Researcher: The starting design is a 91-residue helical minibinder: MSIEKLIKKLEKVLEKFEDAFDDEMLEIFEEDLKEAEKKLKEIIKEIEDADDEEEKQLLEEEIEEIQEDFINRFYYQASKYKKKKKKEAAQ

Its target is a Halorubraceae type IV restriction endonuclease Mrr domain-containing protein: MNEEQVTEAVEEYLEREGWTMFAVDYPTSGSGLRLHPNDREAGTKHSGSIVPDIVAHRDGTVLIVECKPHFDRHDARKLDEVAEGRYSDSLERRVYSTDVREVATALAFPKSDESSVEPELLSQIDSLLLVGDDSLVFEKEA

Predicted starting complex, target first:
Amino acid sequence: MNEEQVTEAVEEYLEREGWTMFAVDYPTSGSGLRLHPNDREAGTKHSGSIVPDIVAHRDGTVLIVECKPHFDRHDARKLDEVAEGRYSDSLERRVYSTDVREVATALAFPKSDESSVEPELLSQIDSLLLVGDDSLVFEKEA
Amino acid sequence: MSIEKLIKKLEKVLEKFEDAFDDEMLEIFEEDLKEAEKKLKEIIKEIEDADDEEEKQLLEEEIEEIQEDFINRFYYQASKYKKKKKKEAAQ
């Protein structure tokens, strides 16, 4: 299962669970939502920025999801920075709701890779979205 | 930068495709435009109130990205609409 297949399954799952998709970063259909760090300097363009695979909103909660074909510790660290509020100003400006009351984070990958998870790297990640057979998504607290 | 010019840019994107979509899709795009206008007005006010040139430049860069975000969301929704219609035709 490649990254695009994981992202598609998660997008469909989140829509069924009532989330509104603000951005889904597919290589062939355009850019996602670029988030800048709060300490960004003018003229630095994309330095320190991230483009999450999914940005979704439901009832005042913004959910940031990184989707990969395997568990990826780099993505876990990226989501830690999101959870710590490094991109909070950018999120508030770019997500068109009047207020962002909560930011939640999720890491998504194939269920077959669950055994590769390093639990100590999930301390600030709210959930795992495990993609199983027939693109079924299992949501699990991290 | 004038809020009217910014909104006209976004309205022009909608106009290019308005005949290709049904009323449901047009309502979604009009709601997205209203939200984008609200965010742009907030940022324009912050620029007017800012004393720091670096802050003003950062806010101006953000305006450009808000416009790009609206356009990207429009094309994302158009792509999903085409997929939905293709599935319905195959059934």

How does it sit?

Modeller: Its third helix runs from target Ala42 and Arg40 past Arg94 to Phe22 and Glu15, while its second meets target Arg93 and Tyr96. All structures and outcomes here are computed, not measured.

Researcher: Binder Ala36 grazes target Tyr96; binder Glu68 has no steady contact. Does p.Ala36Ile/p.Glu68Gln tighten or loosen binding?

Modeller: It tightens greatly in the prediction, making this the parent sequence. Ile36 packs against target Tyr96 while Gln68 stays free, so added hydrophobic contact probably helps, though neither mutation is isolated.

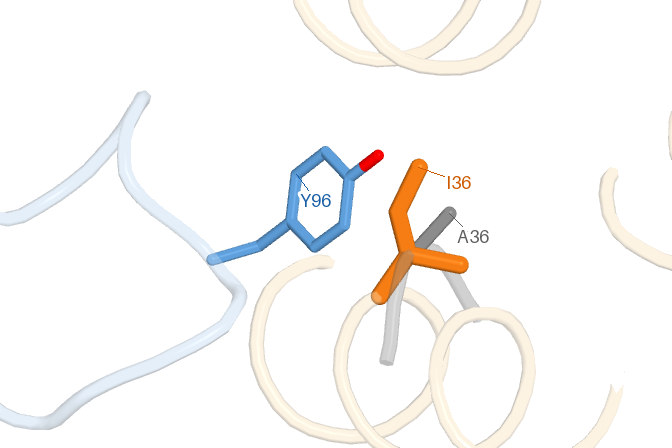
p.Ala36Ile beside target Tyr96, with the old side chain gray, the new orange and target residues blue. In every panel, a dashed line is a polar contact in that particular model; only those that persist from model to model count as bonds in the text.

Researcher: Binder Glu54 hydrogen-bonds to target Ala42's backbone, and Glu61 salt-bridges target Arg40. Does p.Glu54Asp/p.Glu61Asn bind more tightly than the parent sequence?

Modeller: No, predicted binding is far weaker. Both bonds disappear, plausibly because aspartate is shorter and asparagine uncharged.

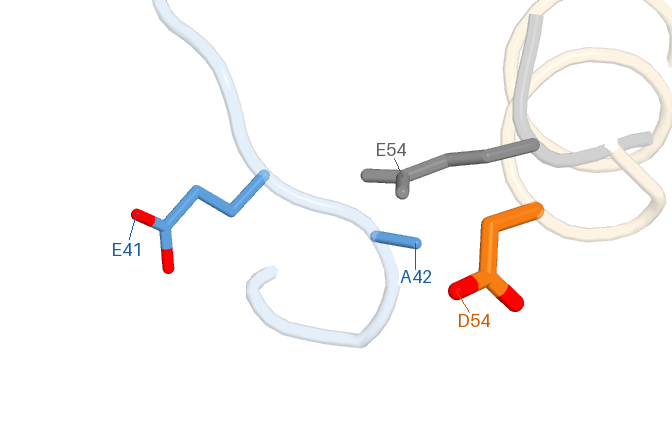
p.Glu54Asp beside target Glu41 and Ala42.

Researcher: Binder Glu46 pairs with target Arg93, and Asn72 brushes target Ser31. Would p.Glu46Pro/p.Asn72Gln improve the binder?

Modeller: Probably not; it looks far worse. Gln72 only skims the target, the salt bridge goes, and proline may also distort the second helix.

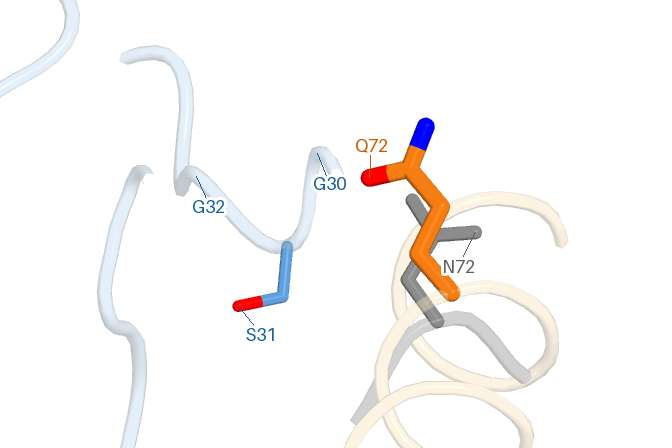
p.Asn72Gln near target Gly30, Ser31 and Gly32.

Researcher: Binder Glu61 pairs with target Arg40; Glu62 pairs with target Arg93 and touches target Arg94. True or false: p.Glu61Asp/p.Glu62Ile strengthens binding.

Modeller: False; modelled binding weakens sharply. Asp61 hardly reaches target Arg40, and Ile62 merely rests against target Arg93. These arginines seem to prefer long acidic partners.

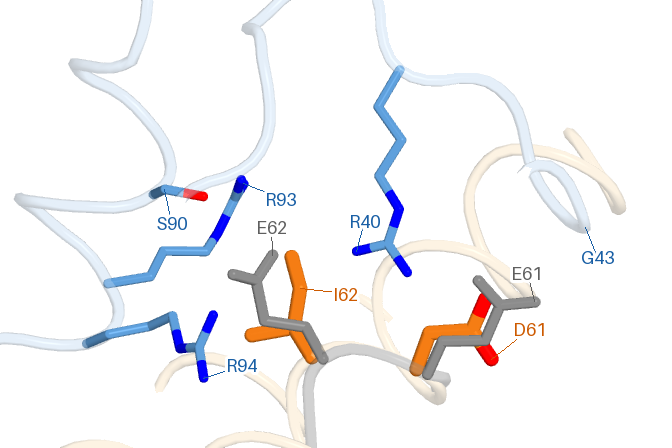
p.Glu61Asp/p.Glu62Ile with target Arg40, Arg93 and Arg94.

Researcher: Binder Glu65 hydrogen-bonds to target His36 and bridges target Arg40 and Arg94; binder Glu54 holds target Ala42. How would p.Glu54Asp/p.Glu65Met shift binding?

Modeller: Little shift is predicted, so the parent sequence stays. Those polar bonds go, but Met65 still lies against target His36 and Arg94. Binder Glu62 switches its salt bridge from target Arg93 to Arg40, perhaps compensating.

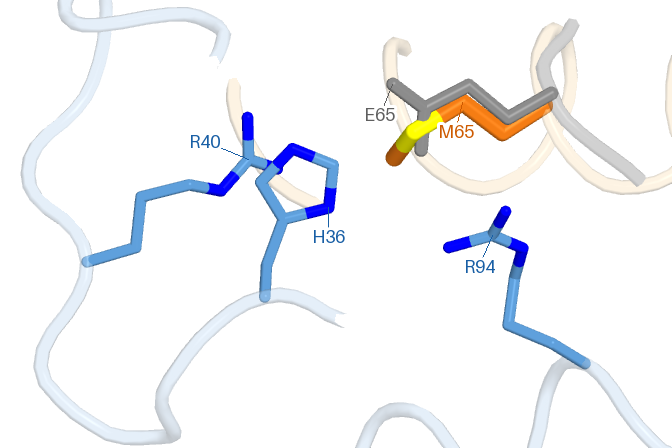
p.Glu65Met among target His36, Arg40 and Arg94.

Researcher: Does p.Glu46Tyr/p.Asn72Asp, replacing the partners of target Arg93 and Ser31, tighten or loosen binding?

Modeller: It is predicted to loosen. Asp72 still grazes target Ser31, but Tyr46 finds no stable partner, again suggesting that the lost salt bridge matters.

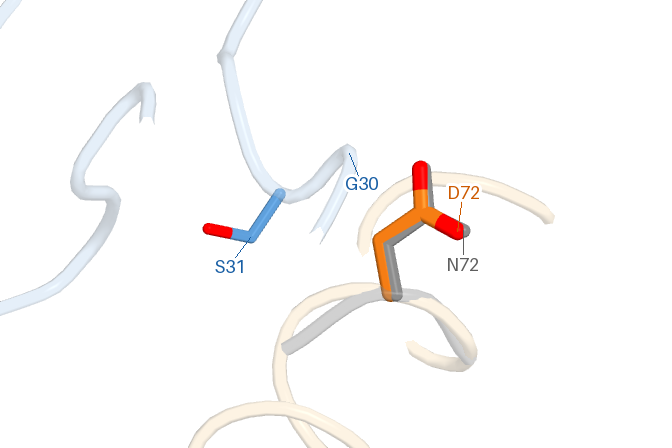
p.Asn72Asp near target Gly30 and Ser31.

Researcher: Binder Leu58 rests on target Arg40 and Ala42, and Asn72 skims target Ser31. Does the p.Leu58Phe/p.Asn72Tyr variant bind more tightly?

Modeller: No, computed binding is much weaker. Phe58 meets target His36 and Arg40, Tyr72 hardly engages, and binder Gln57 leaves target Ala42. These changes don't clearly explain so large a drop.

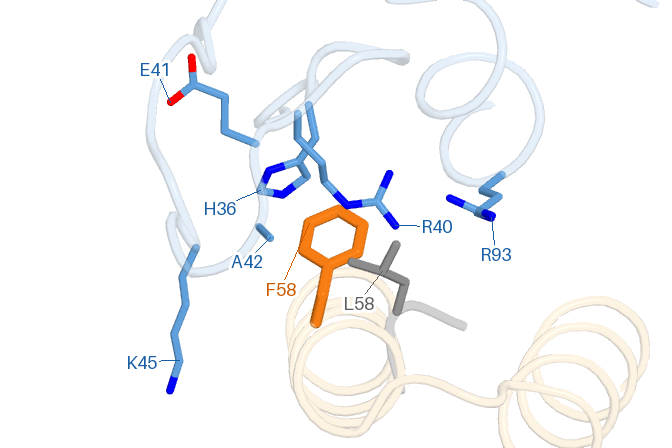
p.Leu58Phe with target His36, Arg40 and Ala42.

Researcher: Binder Glu61 bridges target Arg40, and Gln77 brushes target Met21. Would p.Glu61Asn/p.Gln77Leu make a better binder?

Modeller: Probably not; the prediction is worse. Neither new residue keeps steady contact. Every variant replacing Glu61 has suffered, implicating its salt bridge, though always alongside another mutation.

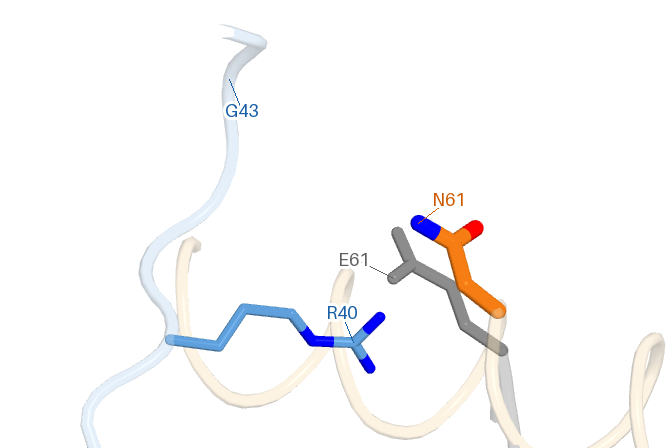
p.Glu61Asn near target Arg40 and Gly43.

Researcher: Binder Leu58 touches target Arg40 and Ala42, and Arg73 lies on target Phe22. True or false: p.Leu58His/p.Arg73Phe strengthens binding.

Modeller: False; it is predicted to fare far worse. The binder cannot be placed reliably, so contacts offer no explanation.

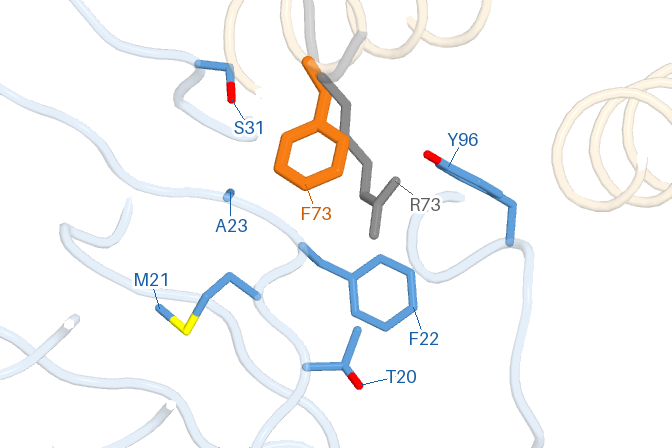
p.Arg73Phe with target Phe22 and Tyr96.

Researcher: Binder Glu62 engages target Arg93 and Arg94, and Phe70 meets target Tyr96. How would binding respond to p.Glu62Gln/p.Phe70Leu?

Modeller: It is expected to weaken greatly. Gln62 offers target Arg93 a hydrogen bond instead of a salt bridge, while Leu70 still touches target Tyr96. Losing either the charge or the ring could be responsible.

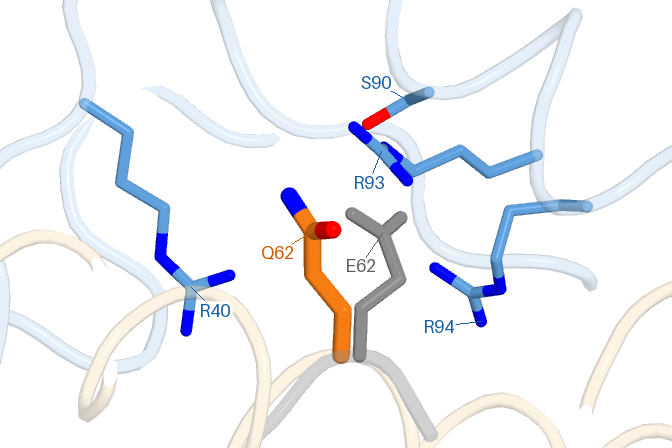
p.Glu62Gln beside target Arg93 and Arg94.

Researcher: Binder Ile36 contacts target Tyr96, and Lys80 bridges target Glu11 and Glu15. Is binding tighter or looser with p.Ile36Met/p.Lys80Met?

Modeller: Looser, by the prediction. Met36 keeps the tyrosine contact, but neutral Met80 only grazes target Glu11, so lost charge pairing is a likely cost.

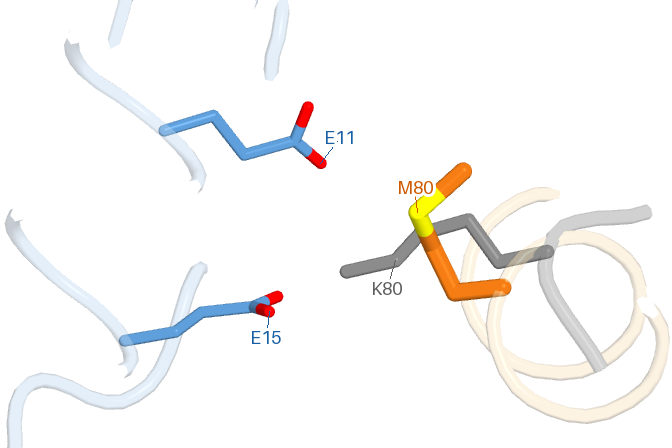
p.Lys80Met near target Glu11 and Glu15.

Researcher: Binder Phe70 and Arg73 lean on target Tyr96 and Phe22, respectively. Does p.Phe70Tyr/p.Arg73Asn bind more tightly?

Modeller: No, modelled binding is far weaker. Asn73 hydrogen-bonds to target Tyr96 but leaves target Phe22, and Tyr70 makes only glancing contact. Asparagine may be too short and polar for this aromatic patch.

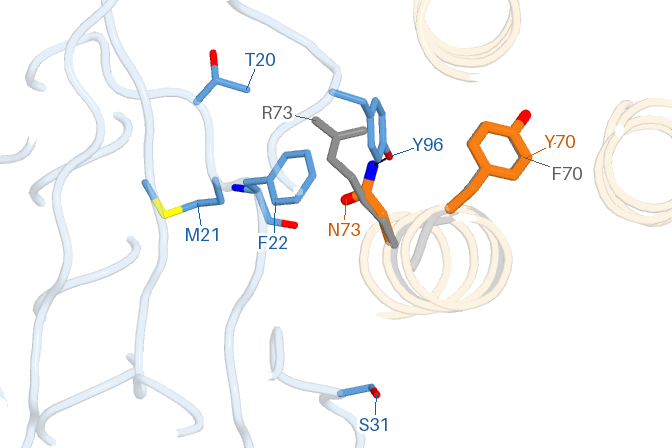
p.Phe70Tyr/p.Arg73Asn with target Phe22 and Tyr96.

Researcher: With binder Leu58 on target Arg40 and Ala42, and Arg73 on target Phe22, would p.Leu58Phe/p.Arg73Met improve things?

Modeller: Probably, yes, and it becomes the parent sequence. Phe58 keeps leucine's partners, Met73 spans target Phe22 and Tyr96, and binder Glu62 gains a salt bridge to target Arg94. Flexible, nonpolar methionine plausibly suits those rings; Phe58's contribution is unclear, given its earlier showing.

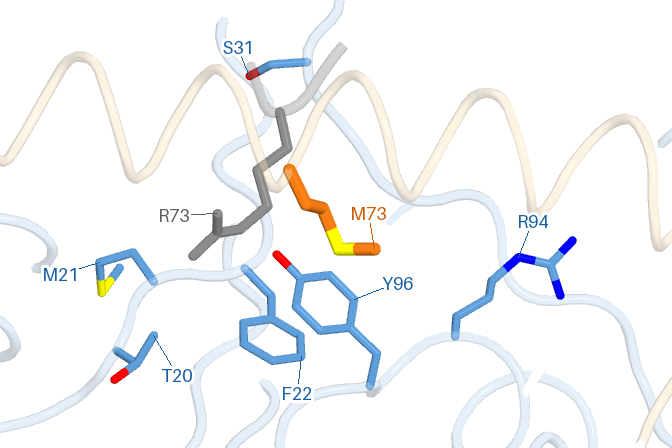
p.Arg73Met with target Phe22, Arg94 and Tyr96.

Researcher: Binder Glu35 and Ile36 both touch target Tyr96. True or false: p.Glu35Lys/p.Ile36Ala strengthens binding.

Modeller: False; predicted binding weakens. Both still reach the tyrosine, and Lys35 adds a hydrogen bond to target Ser97's backbone. Alanine's smaller surface may outweigh that gain.

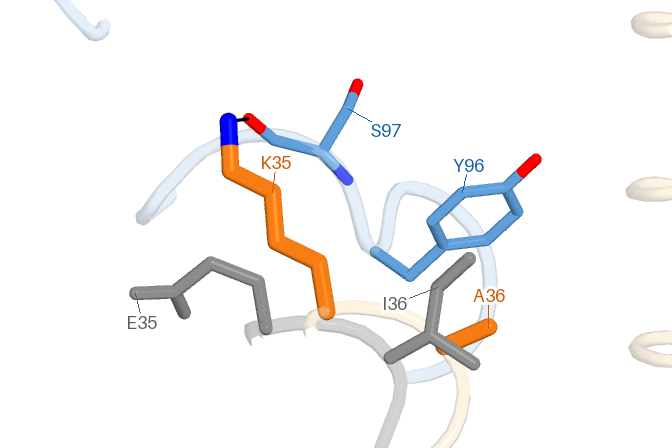
p.Glu35Lys/p.Ile36Ala beside target Tyr96 and Ser97.

Researcher: Binder Lys9 has no lasting contact, and Phe70 now sits against target Arg94 and Tyr96. How would p.Lys9Arg/p.Phe70Tyr shift binding?

Modeller: It is predicted to strengthen, and both mutations carry forward. Arg9 stays free, while Tyr70 keeps the packing and hydrogen-bonds to target Arg93's backbone. Binder Gln77 and the backbone of binder Phe74 also bond to target Tyr96. Tyr70 fared badly alongside Asn73, so its value may depend on its neighbours.

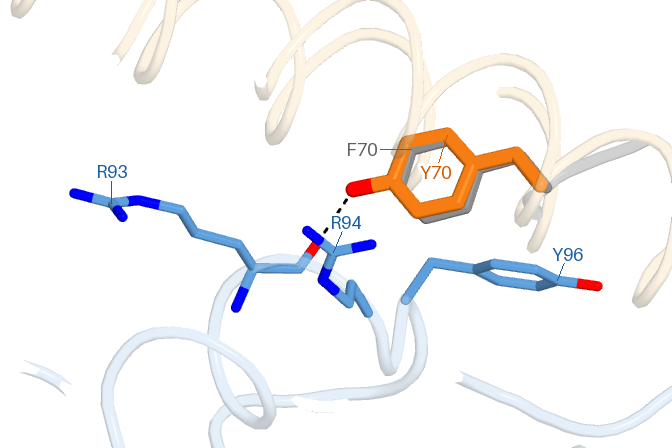
p.Phe70Tyr among target Arg93, Arg94 and Tyr96.

Researcher: Binder Val13 lacks a steady target partner, and Ile36 meets target Tyr96. Does p.Val13Ala/p.Ile36Ala tighten or loosen binding?

Modeller: It loosens, as modelled. Ala36 still touches target Tyr96, which gains a hydrogen bond with binder Asp32 but loses the one with binder Phe74. Alanine again seems too small, though trimming Val13 could also affect the fold.

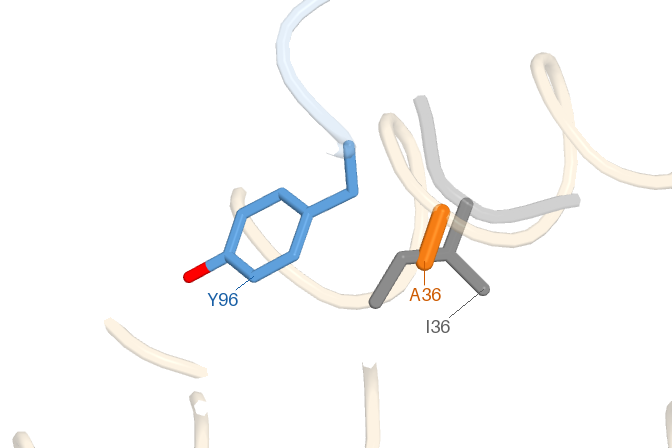
p.Ile36Ala beside target Tyr96.

Researcher: Binder Ser2 makes no stable contact; Gln77 touches target Thr20 and bonds to target Tyr96. Does p.Ser2Asn/p.Gln77Glu bind more tightly than the parent sequence?

Modeller: No, predicted binding is far weaker. Neither new residue holds the target, and the binder shifts position. Glutamate lacks glutamine's hydrogen-bond donor and adds a charge, which may suit this site poorly.

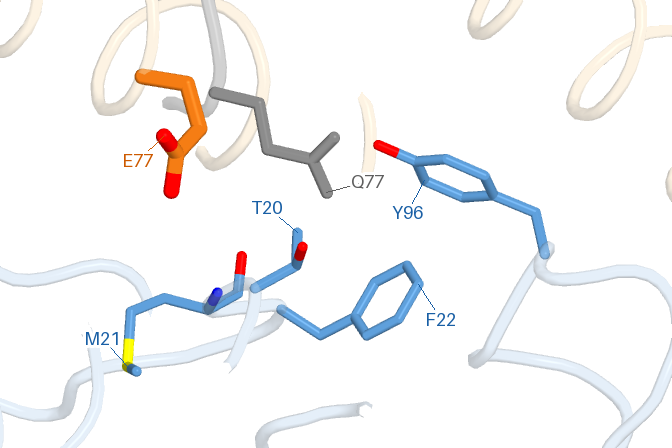
p.Gln77Glu with target Thr20 and Tyr96.

Researcher: Which design is best overall?

Modeller: The p.Lys9Arg/p.Ala36Ile/p.Leu58Phe/p.Glu68Gln/p.Phe70Tyr/p.Arg73Met variant, with a confidently modelled interface and a large predicted gain over the start: MSIEKLIKRLEKVLEKFEDAFDDEMLEIFEEDLKEIEKKLKEIIKEIEDADDEEEKQFLEEEIEEIQQDYINMFYYQASKYKKKKKKEAAQ

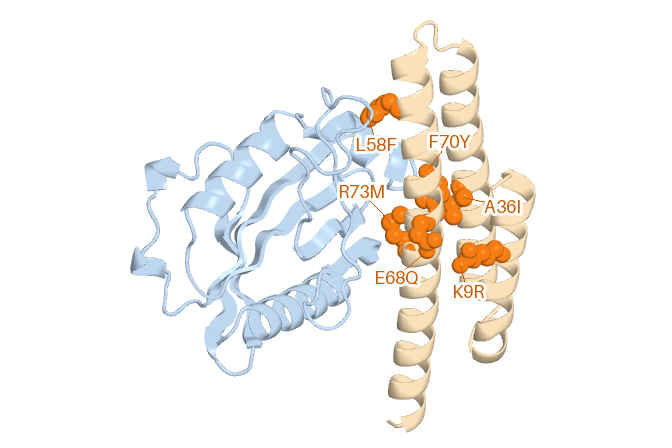
The final complex, with the target pale blue, the binder pale orange and mutated side chains as orange spheres.

Researcher: What does this target want from a binder?

Modeller: The predictions favor nonpolar packing around target Tyr96 and Phe22, supplied by binder Ile36, Tyr70 and Met73, with hydrogen bonds from Tyr70 and a neutral Gln77. Around that patch they favor complementary charges: glutamates at binder positions 46, 61 and 62 facing the target's arginines, and Lys80 facing target Glu11 and Glu15. Glu61's case rests on earlier variants, since its bridge is absent from the final interface. Binder positions 54 and 65 look more tolerant.

Because the mutations come in pairs, these preferences are inferences. They argue against shortening or neutralizing the favored charged residues, shrinking position 36, placing asparagine at 73 or an acid at 77, and putting proline into a contacting helix.